The target was a C-terminal helicase domain-containing protein from Lacticaseibacillus paracasei.

Target sequence: MSARERTGYVSAVQNADFMAMRQAGWLLEEPLVDSPKRSWLVNFAREAVANGHKVLIFSYFRAILAIISQDLGTLTSPPLTGDMVPADRQTALDTFVAHDGGAILCAQINTIGAGVNLQAADTVVFCEPQLNPAIEAQAVSRAYRMGQTRSVTVYRLLSTHTIDQLITARSDQKQDLFDRFAKPSAVAVASQDALLTQLIAQEQQRLAEQPADWDEF

Starting minibinder: SKKKYVKPNSKKKSNFSAAEVLEIIRDELAILGLSDLFDVEPDEDDPDAIAFEPVSDDGELSVVVRGNAVAITITLGDLEIEVLPNPDFDDDDN

Every structure and binding outcome here came from a computer prediction, and none was measured in an experiment.

## Position 80

The first replacement, p.Glu80Tyr in the binder's sixth strand, was strongly disfavored by the calculation. Glu80 had paired its backbone with target Leu158, rested against that residue and hydrogen-bonded to target Gln165. With tyrosine, the binder could not be placed reliably, so a bulky ring may have fitted poorly here. The starting design remained the reference, meaning the best so far and the basis for the next variant.

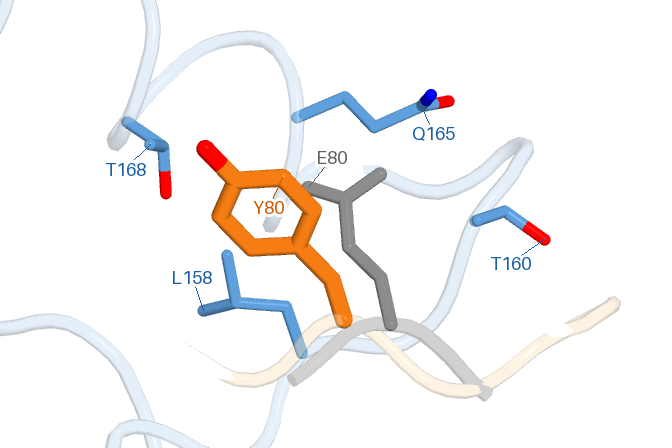
Binder p.Glu80Tyr near target Leu158, Thr160 and Gln165, with the old side chain gray, the new one orange and target residues blue. Each close-up shows one of several predicted models, with close polar atoms joined by dashes; the text follows the consensus of the predictions, so the two can differ.

## Position 28

With p.Glu28Lys in the binder's first helix, predicted affinity was essentially unchanged. Glutamate had hydrogen-bonded to target Tyr155, whereas lysine reached target Thr153. One polar contact apparently substituted for another despite the reversed charge. The reference kept Glu28.

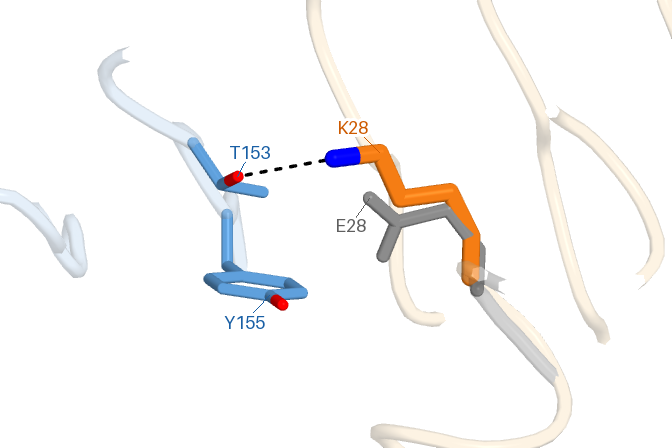
Binder p.Glu28Lys with target Thr153 and Tyr155.

## Positions 32 and 80

Combining p.Leu32Thr and p.Glu80Asp lowered predicted affinity. In the first helix, Leu32 had lain against target Phe44 and Tyr155; threonine kept Tyr155 but traded Phe44 for Trp40, adding a backbone hydrogen bond there. Asp80 preserved the pairing with target Leu158 and touched Thr160, but lost the bond to Gln165. Either reduced hydrophobic bulk or the shorter acid could have been responsible, and both were dropped.

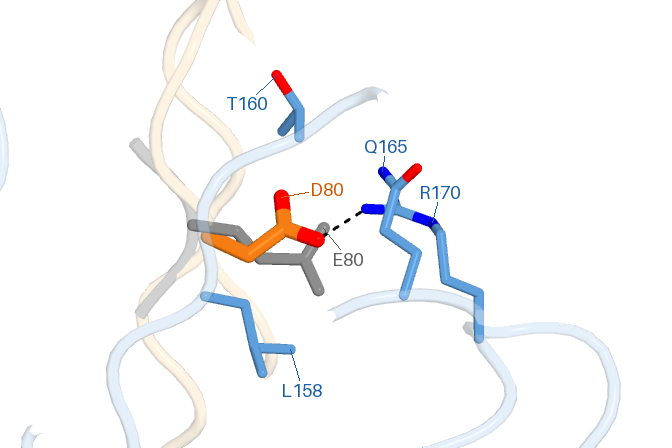
Binder p.Glu80Asp with target Leu158, Thr160 and Gln165.

## Position 64

Predicted affinity was higher with p.Val64Gly, in the binder's fourth strand. Valine had made no consistent target contact, and glycine only grazed target Phe178. Elsewhere, binder Asn86 gained a backbone hydrogen bond to target Val152, Pro87 shifted from target Val140 to Val154, and Leu84 lost its packing against target Val154 and Arg156. Removing the side chain may have let the binder settle differently. This variant became the reference.

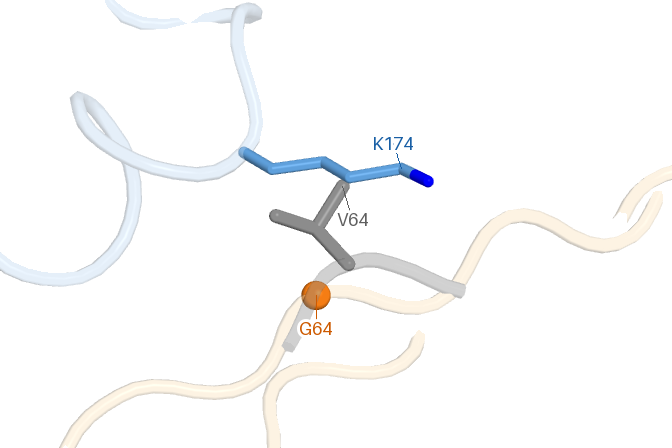
Binder p.Val64Gly near target Lys174.

## Positions 71 and 85

The pair p.Ala71Leu and p.Pro85Ile was favored by the calculation. In the fifth strand, Leu71 met target Leu177 and Phe178, as alanine had. In the sixth, Ile85 only brushed target Val152 and Thr153, like proline before it. Leucine may have covered its hydrophobic partners better, or isoleucine may have suited a strand better, but their contributions could not be separated. Both joined Gly64 in the reference.

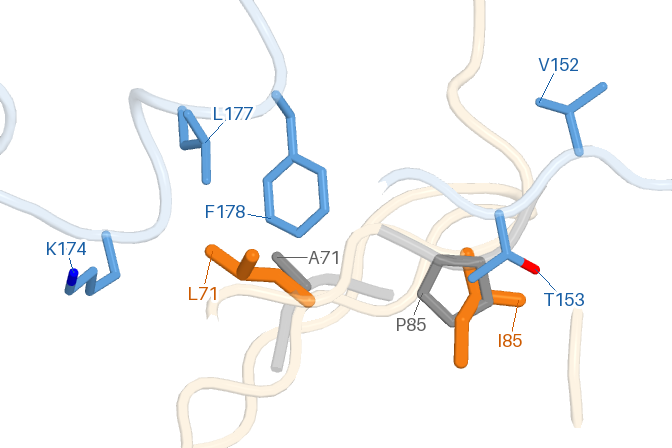
Binder p.Ala71Leu and p.Pro85Ile with target Val152, Thr153, Leu177 and Phe178.

## Position 89

The replacement p.Phe89Tyr, in the binder's C-terminal loop, left predicted affinity about level. Phenylalanine had contacted target Val140 and Tyr144, while tyrosine retained only Val140. The added hydroxyl seemed tolerable but brought no evident benefit, and Phe89 stayed.

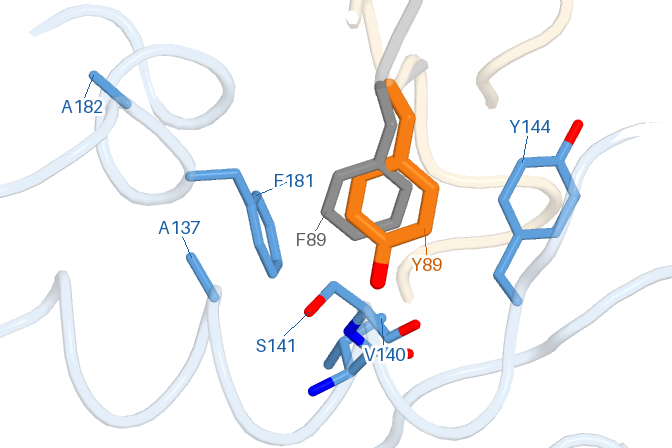
Binder p.Phe89Tyr with target Val140 and Tyr144.

## Position 82

The calculation was indifferent to p.Glu82Asp in the sixth strand. Both acids formed a backbone hydrogen bond and a salt bridge with target Arg156. Aspartate gave up packing against target Arg156 and Leu158, but gained Phe181 and a salt bridge to Arg180. These exchanges may have balanced out, and the reference stood.

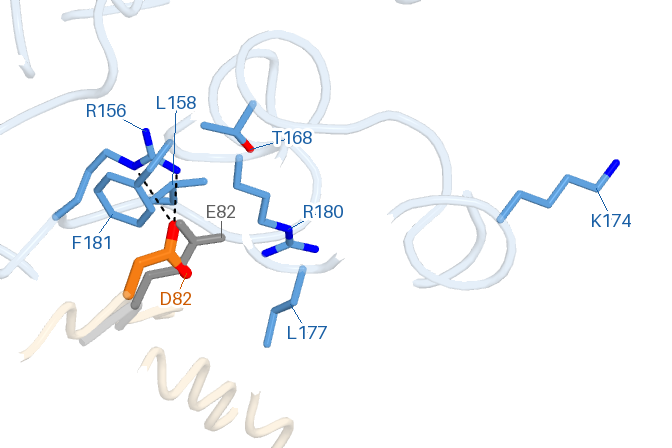
Binder p.Glu82Asp with target Arg156, Leu158, Arg180 and Phe181.

## Positions 66 and 84

Together, p.Arg66Phe and p.Leu84Trp were disfavored by the calculation. Arg66, in the fourth strand, had leaned on target Phe178 and formed a salt bridge with Asp179; phenylalanine kept neither contact. In the sixth strand, Trp84 maintained the backbone bond to target Val154 but lost leucine's contacts with Phe178 and Phe181. Larger or more aromatic side chains thus did not ensure packing against this aromatic patch. Neither was retained.

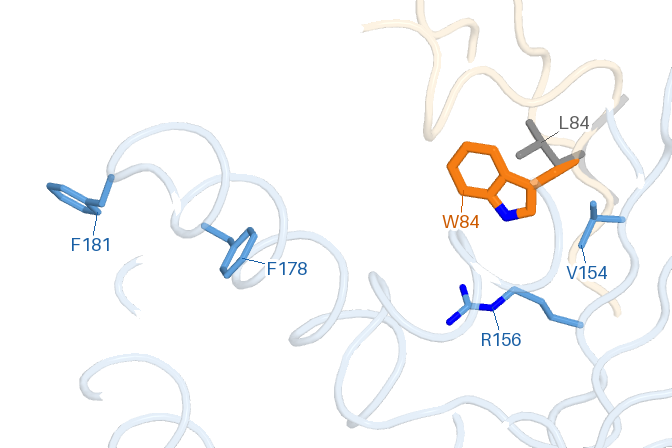
Binder p.Leu84Trp with target Val154, Phe178 and Phe181.

## Positions 81 and 82

Predicted affinity fell with p.Ile81Phe and p.Glu82Ser, neighbors in the sixth strand. Phe81 contacted target Trp40 and Leu157, as isoleucine had, although binder Leu32 lost touch with target Phe44. Ser82 kept the backbone bond to target Arg156 but lost glutamate's salt bridge and packing. Crowding by the ring or lost side-chain contact at 82 could explain the decline, and both were discarded.

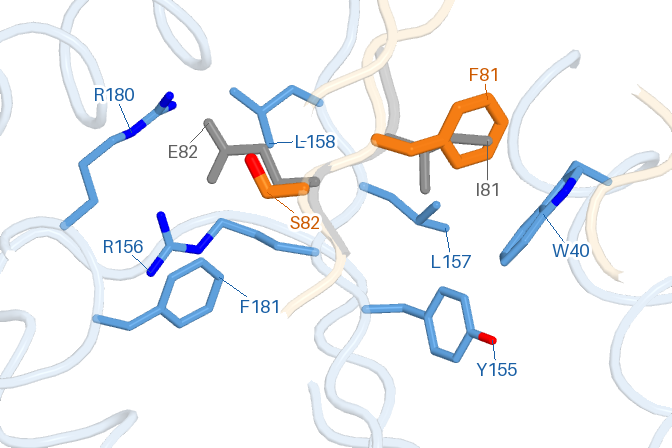
Binder p.Ile81Phe and p.Glu82Ser with target Trp40, Arg156, Leu157 and Leu158.

## Positions 84 and 89

The variant carrying p.Leu84Asn and p.Phe89Asp had lower predicted affinity. Asn84 still paired with target Val154 but no longer lay against Phe178 and Phe181. In the loop, Asp89 abandoned target Val140 and Tyr144. Polar groups probably served these hydrophobic surfaces poorly, though neither replacement was tested alone. The reference was unaltered.

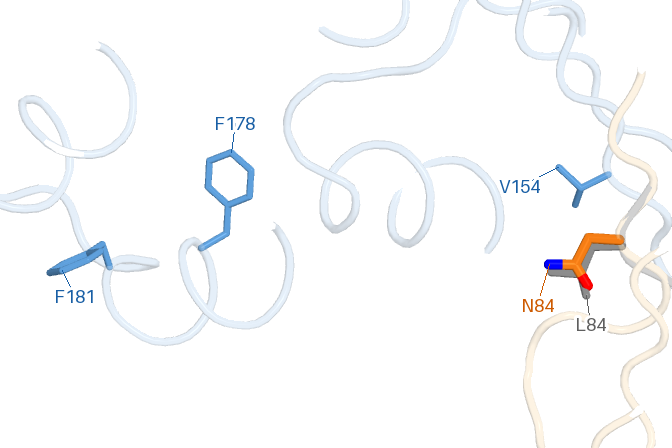
Binder p.Leu84Asn with target Val154, Phe178 and Phe181.

## Positions 78 and 84

Introducing p.Asp78Glu with p.Leu84Ile made little difference to predicted affinity. In the loop before the sixth strand, Glu78 preserved the backbone bonds to target Met1 and Thr160, lost Pro36 and gained a salt bridge to Arg6. Ile84 held on to target Val154 and Phe181 but let go of Phe178. These conservative changes appeared to leave enough of the interface intact, but were not adopted.

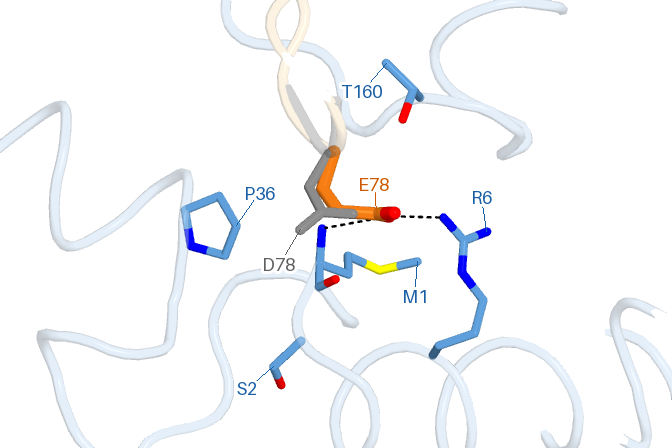
Binder p.Asp78Glu with target Met1, Arg6, Pro36 and Thr160.

## Positions 84 and 87

For p.Leu84Ile with p.Pro87Arg, predicted affinity stayed close to the reference. Isoleucine again kept its backbone bond and target Phe181 while losing Phe178, this time also nestling against Val154 and Arg156. Pro87, in the C-terminal loop, had only skimmed the target around Val140 and Tyr144, and arginine found no lasting partner. There was perhaps little to lose at 87. Neither replacement was carried forward.

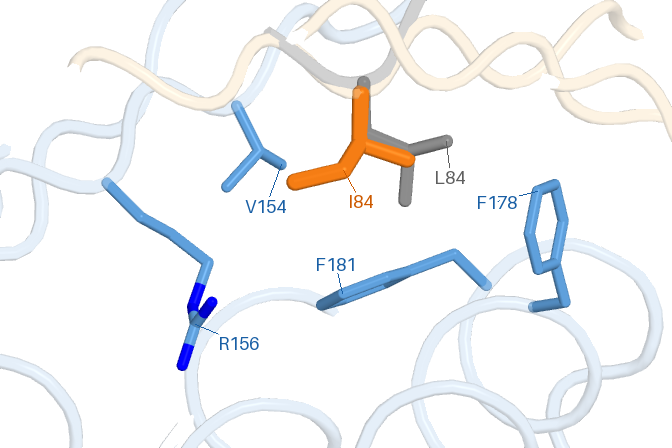
Binder p.Leu84Ile with target Val154, Arg156, Phe178 and Phe181.

## Position 82 again

The replacement p.Glu82Ile was neither favored nor disfavored by the calculation. Isoleucine could not form the salt bridge with target Arg156, yet kept the backbone bond to it and the contact with Leu158. Charge therefore seemed dispensable here, at least when the side chain offered hydrophobic packing. Glu82 remained.

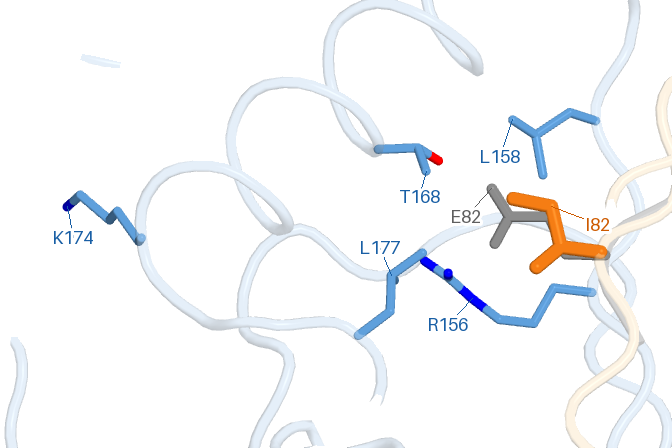
Binder p.Glu82Ile with target Arg156 and Leu158.

## Position 69

Predicted affinity held steady with p.Ala69Ile in the fifth strand. Both residues touched target Phe178, and the added bulk found no new partner. The site apparently had room for isoleucine without needing it, so alanine stayed.

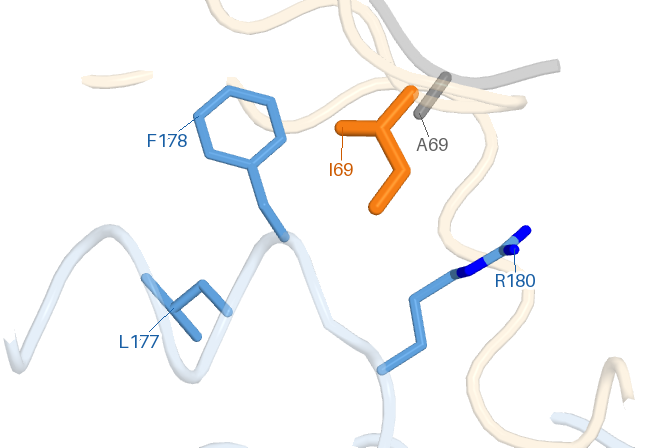
Binder p.Ala69Ile with target Leu177, Phe178 and Arg180.

## Position 65

The calculation disfavored p.Val65Glu in the fourth strand. Valine had only glanced off target Phe178, and glutamate made no persistent contact. Neighboring binder Arg66 gained a salt bridge to target Asp172 but also approached the like-charged Arg156. The contacts gave no clear explanation, though a charge at 65 may have disturbed the binder's own fold. The replacement was set aside.

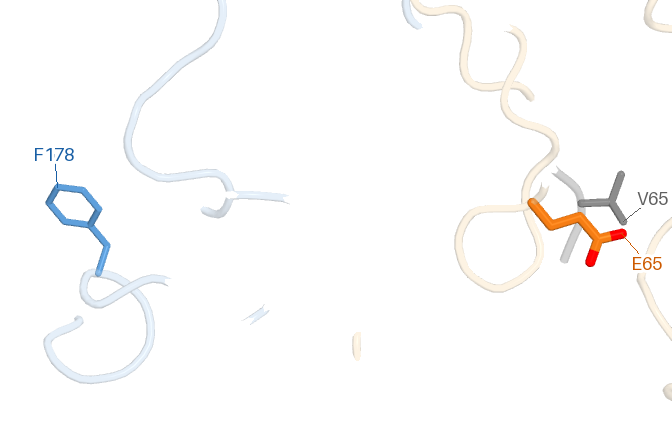
Binder p.Val65Glu near target Phe178.

## Position 77

With p.Gly77Ala, in the loop before the sixth strand, predicted affinity was much the same. Alanine kept glycine's backbone bond to target Thr160. Binder Asp78 lost its bonds to that residue, while binder Asp88 and Asp90 gained backbone bonds to target Ala182, possibly in compensation. The reference kept Gly77.

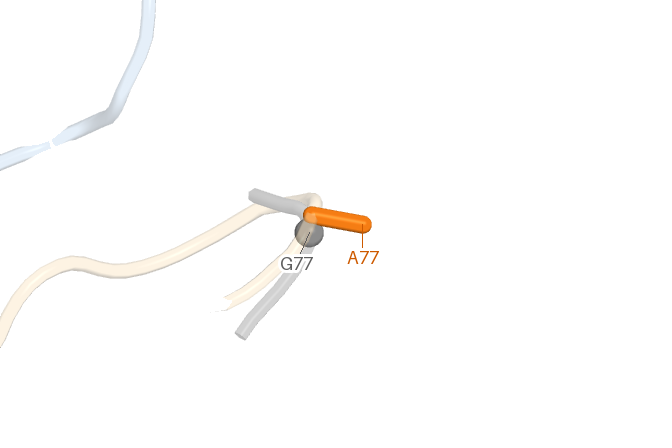
Binder p.Gly77Ala, with no target residue close enough to be drawn.

## Position 91

Near the binder's C-terminus, p.Asp91Gln had no appreciable effect on predicted affinity. Aspartate had made only marginal contact with target Lys183, and glutamine made none consistently. This charge probably contributed little, and the replacement was not kept.

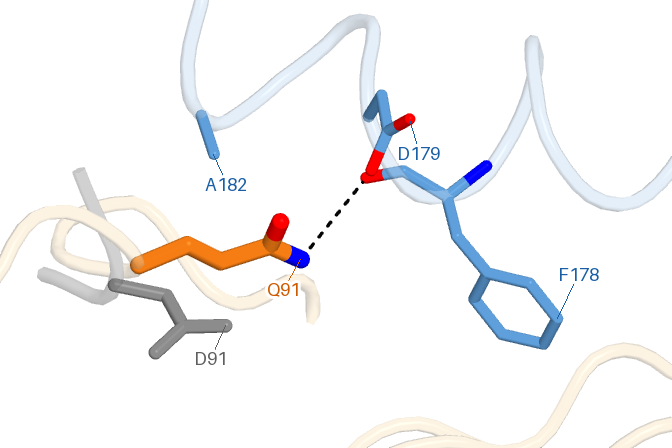
Binder p.Asp91Gln near target Phe178, Asp179 and Ala182.

## What the predictions favored

The best design carried p.Val64Gly, p.Ala71Leu and p.Pro85Ile. Its predicted affinity was higher than that of the start, and its interface was modelled with confidence.

Final minibinder: SKKKYVKPNSKKKSNFSAAEVLEIIRDELAILGLSDLFDVEPDEDDPDAIAFEPVSDDGELSVGVRGNAVLITITLGDLEIEVLINPDFDDDDN

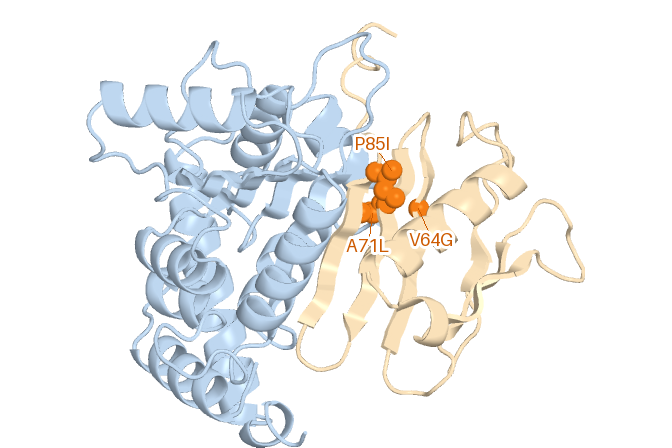
The final complex, with the target pale blue, the binder pale orange and side chains that differ from the start as orange spheres.

The predictions favored a binder that extended the target's sheet, with Asp78, Glu80, Glu82, Leu84 and Asn86 pairing through their backbones with target Thr160, Leu158, Arg156, Val154 and Val152, respectively. Glutamate was the preferred side chain tried at 80, where it reached target Gln165, whereas 82 accepted either acid or isoleucine.

Hydrophobic contacts flanked this strand. On one side, binder Leu32, Leu79 and Ile81 covered the patch around target Trp40, and Val83 met target Tyr155. On the other, binder Arg66, Ala69, Leu71 and Leu84 gathered around target Phe178, with Arg66 also bridging to Asp179. Leucine or isoleucine suited 84, an aromatic ring at 89 lay against target Val140, and glycine was favored over valine at 64.

The clearest things to avoid were tyrosine at 80 and glutamate at 65. The calculation also disfavored Thr32 with Asp80, Phe66 with Trp84, Phe81 with Ser82, and Asn84 with Asp89, although these were judged only as pairs.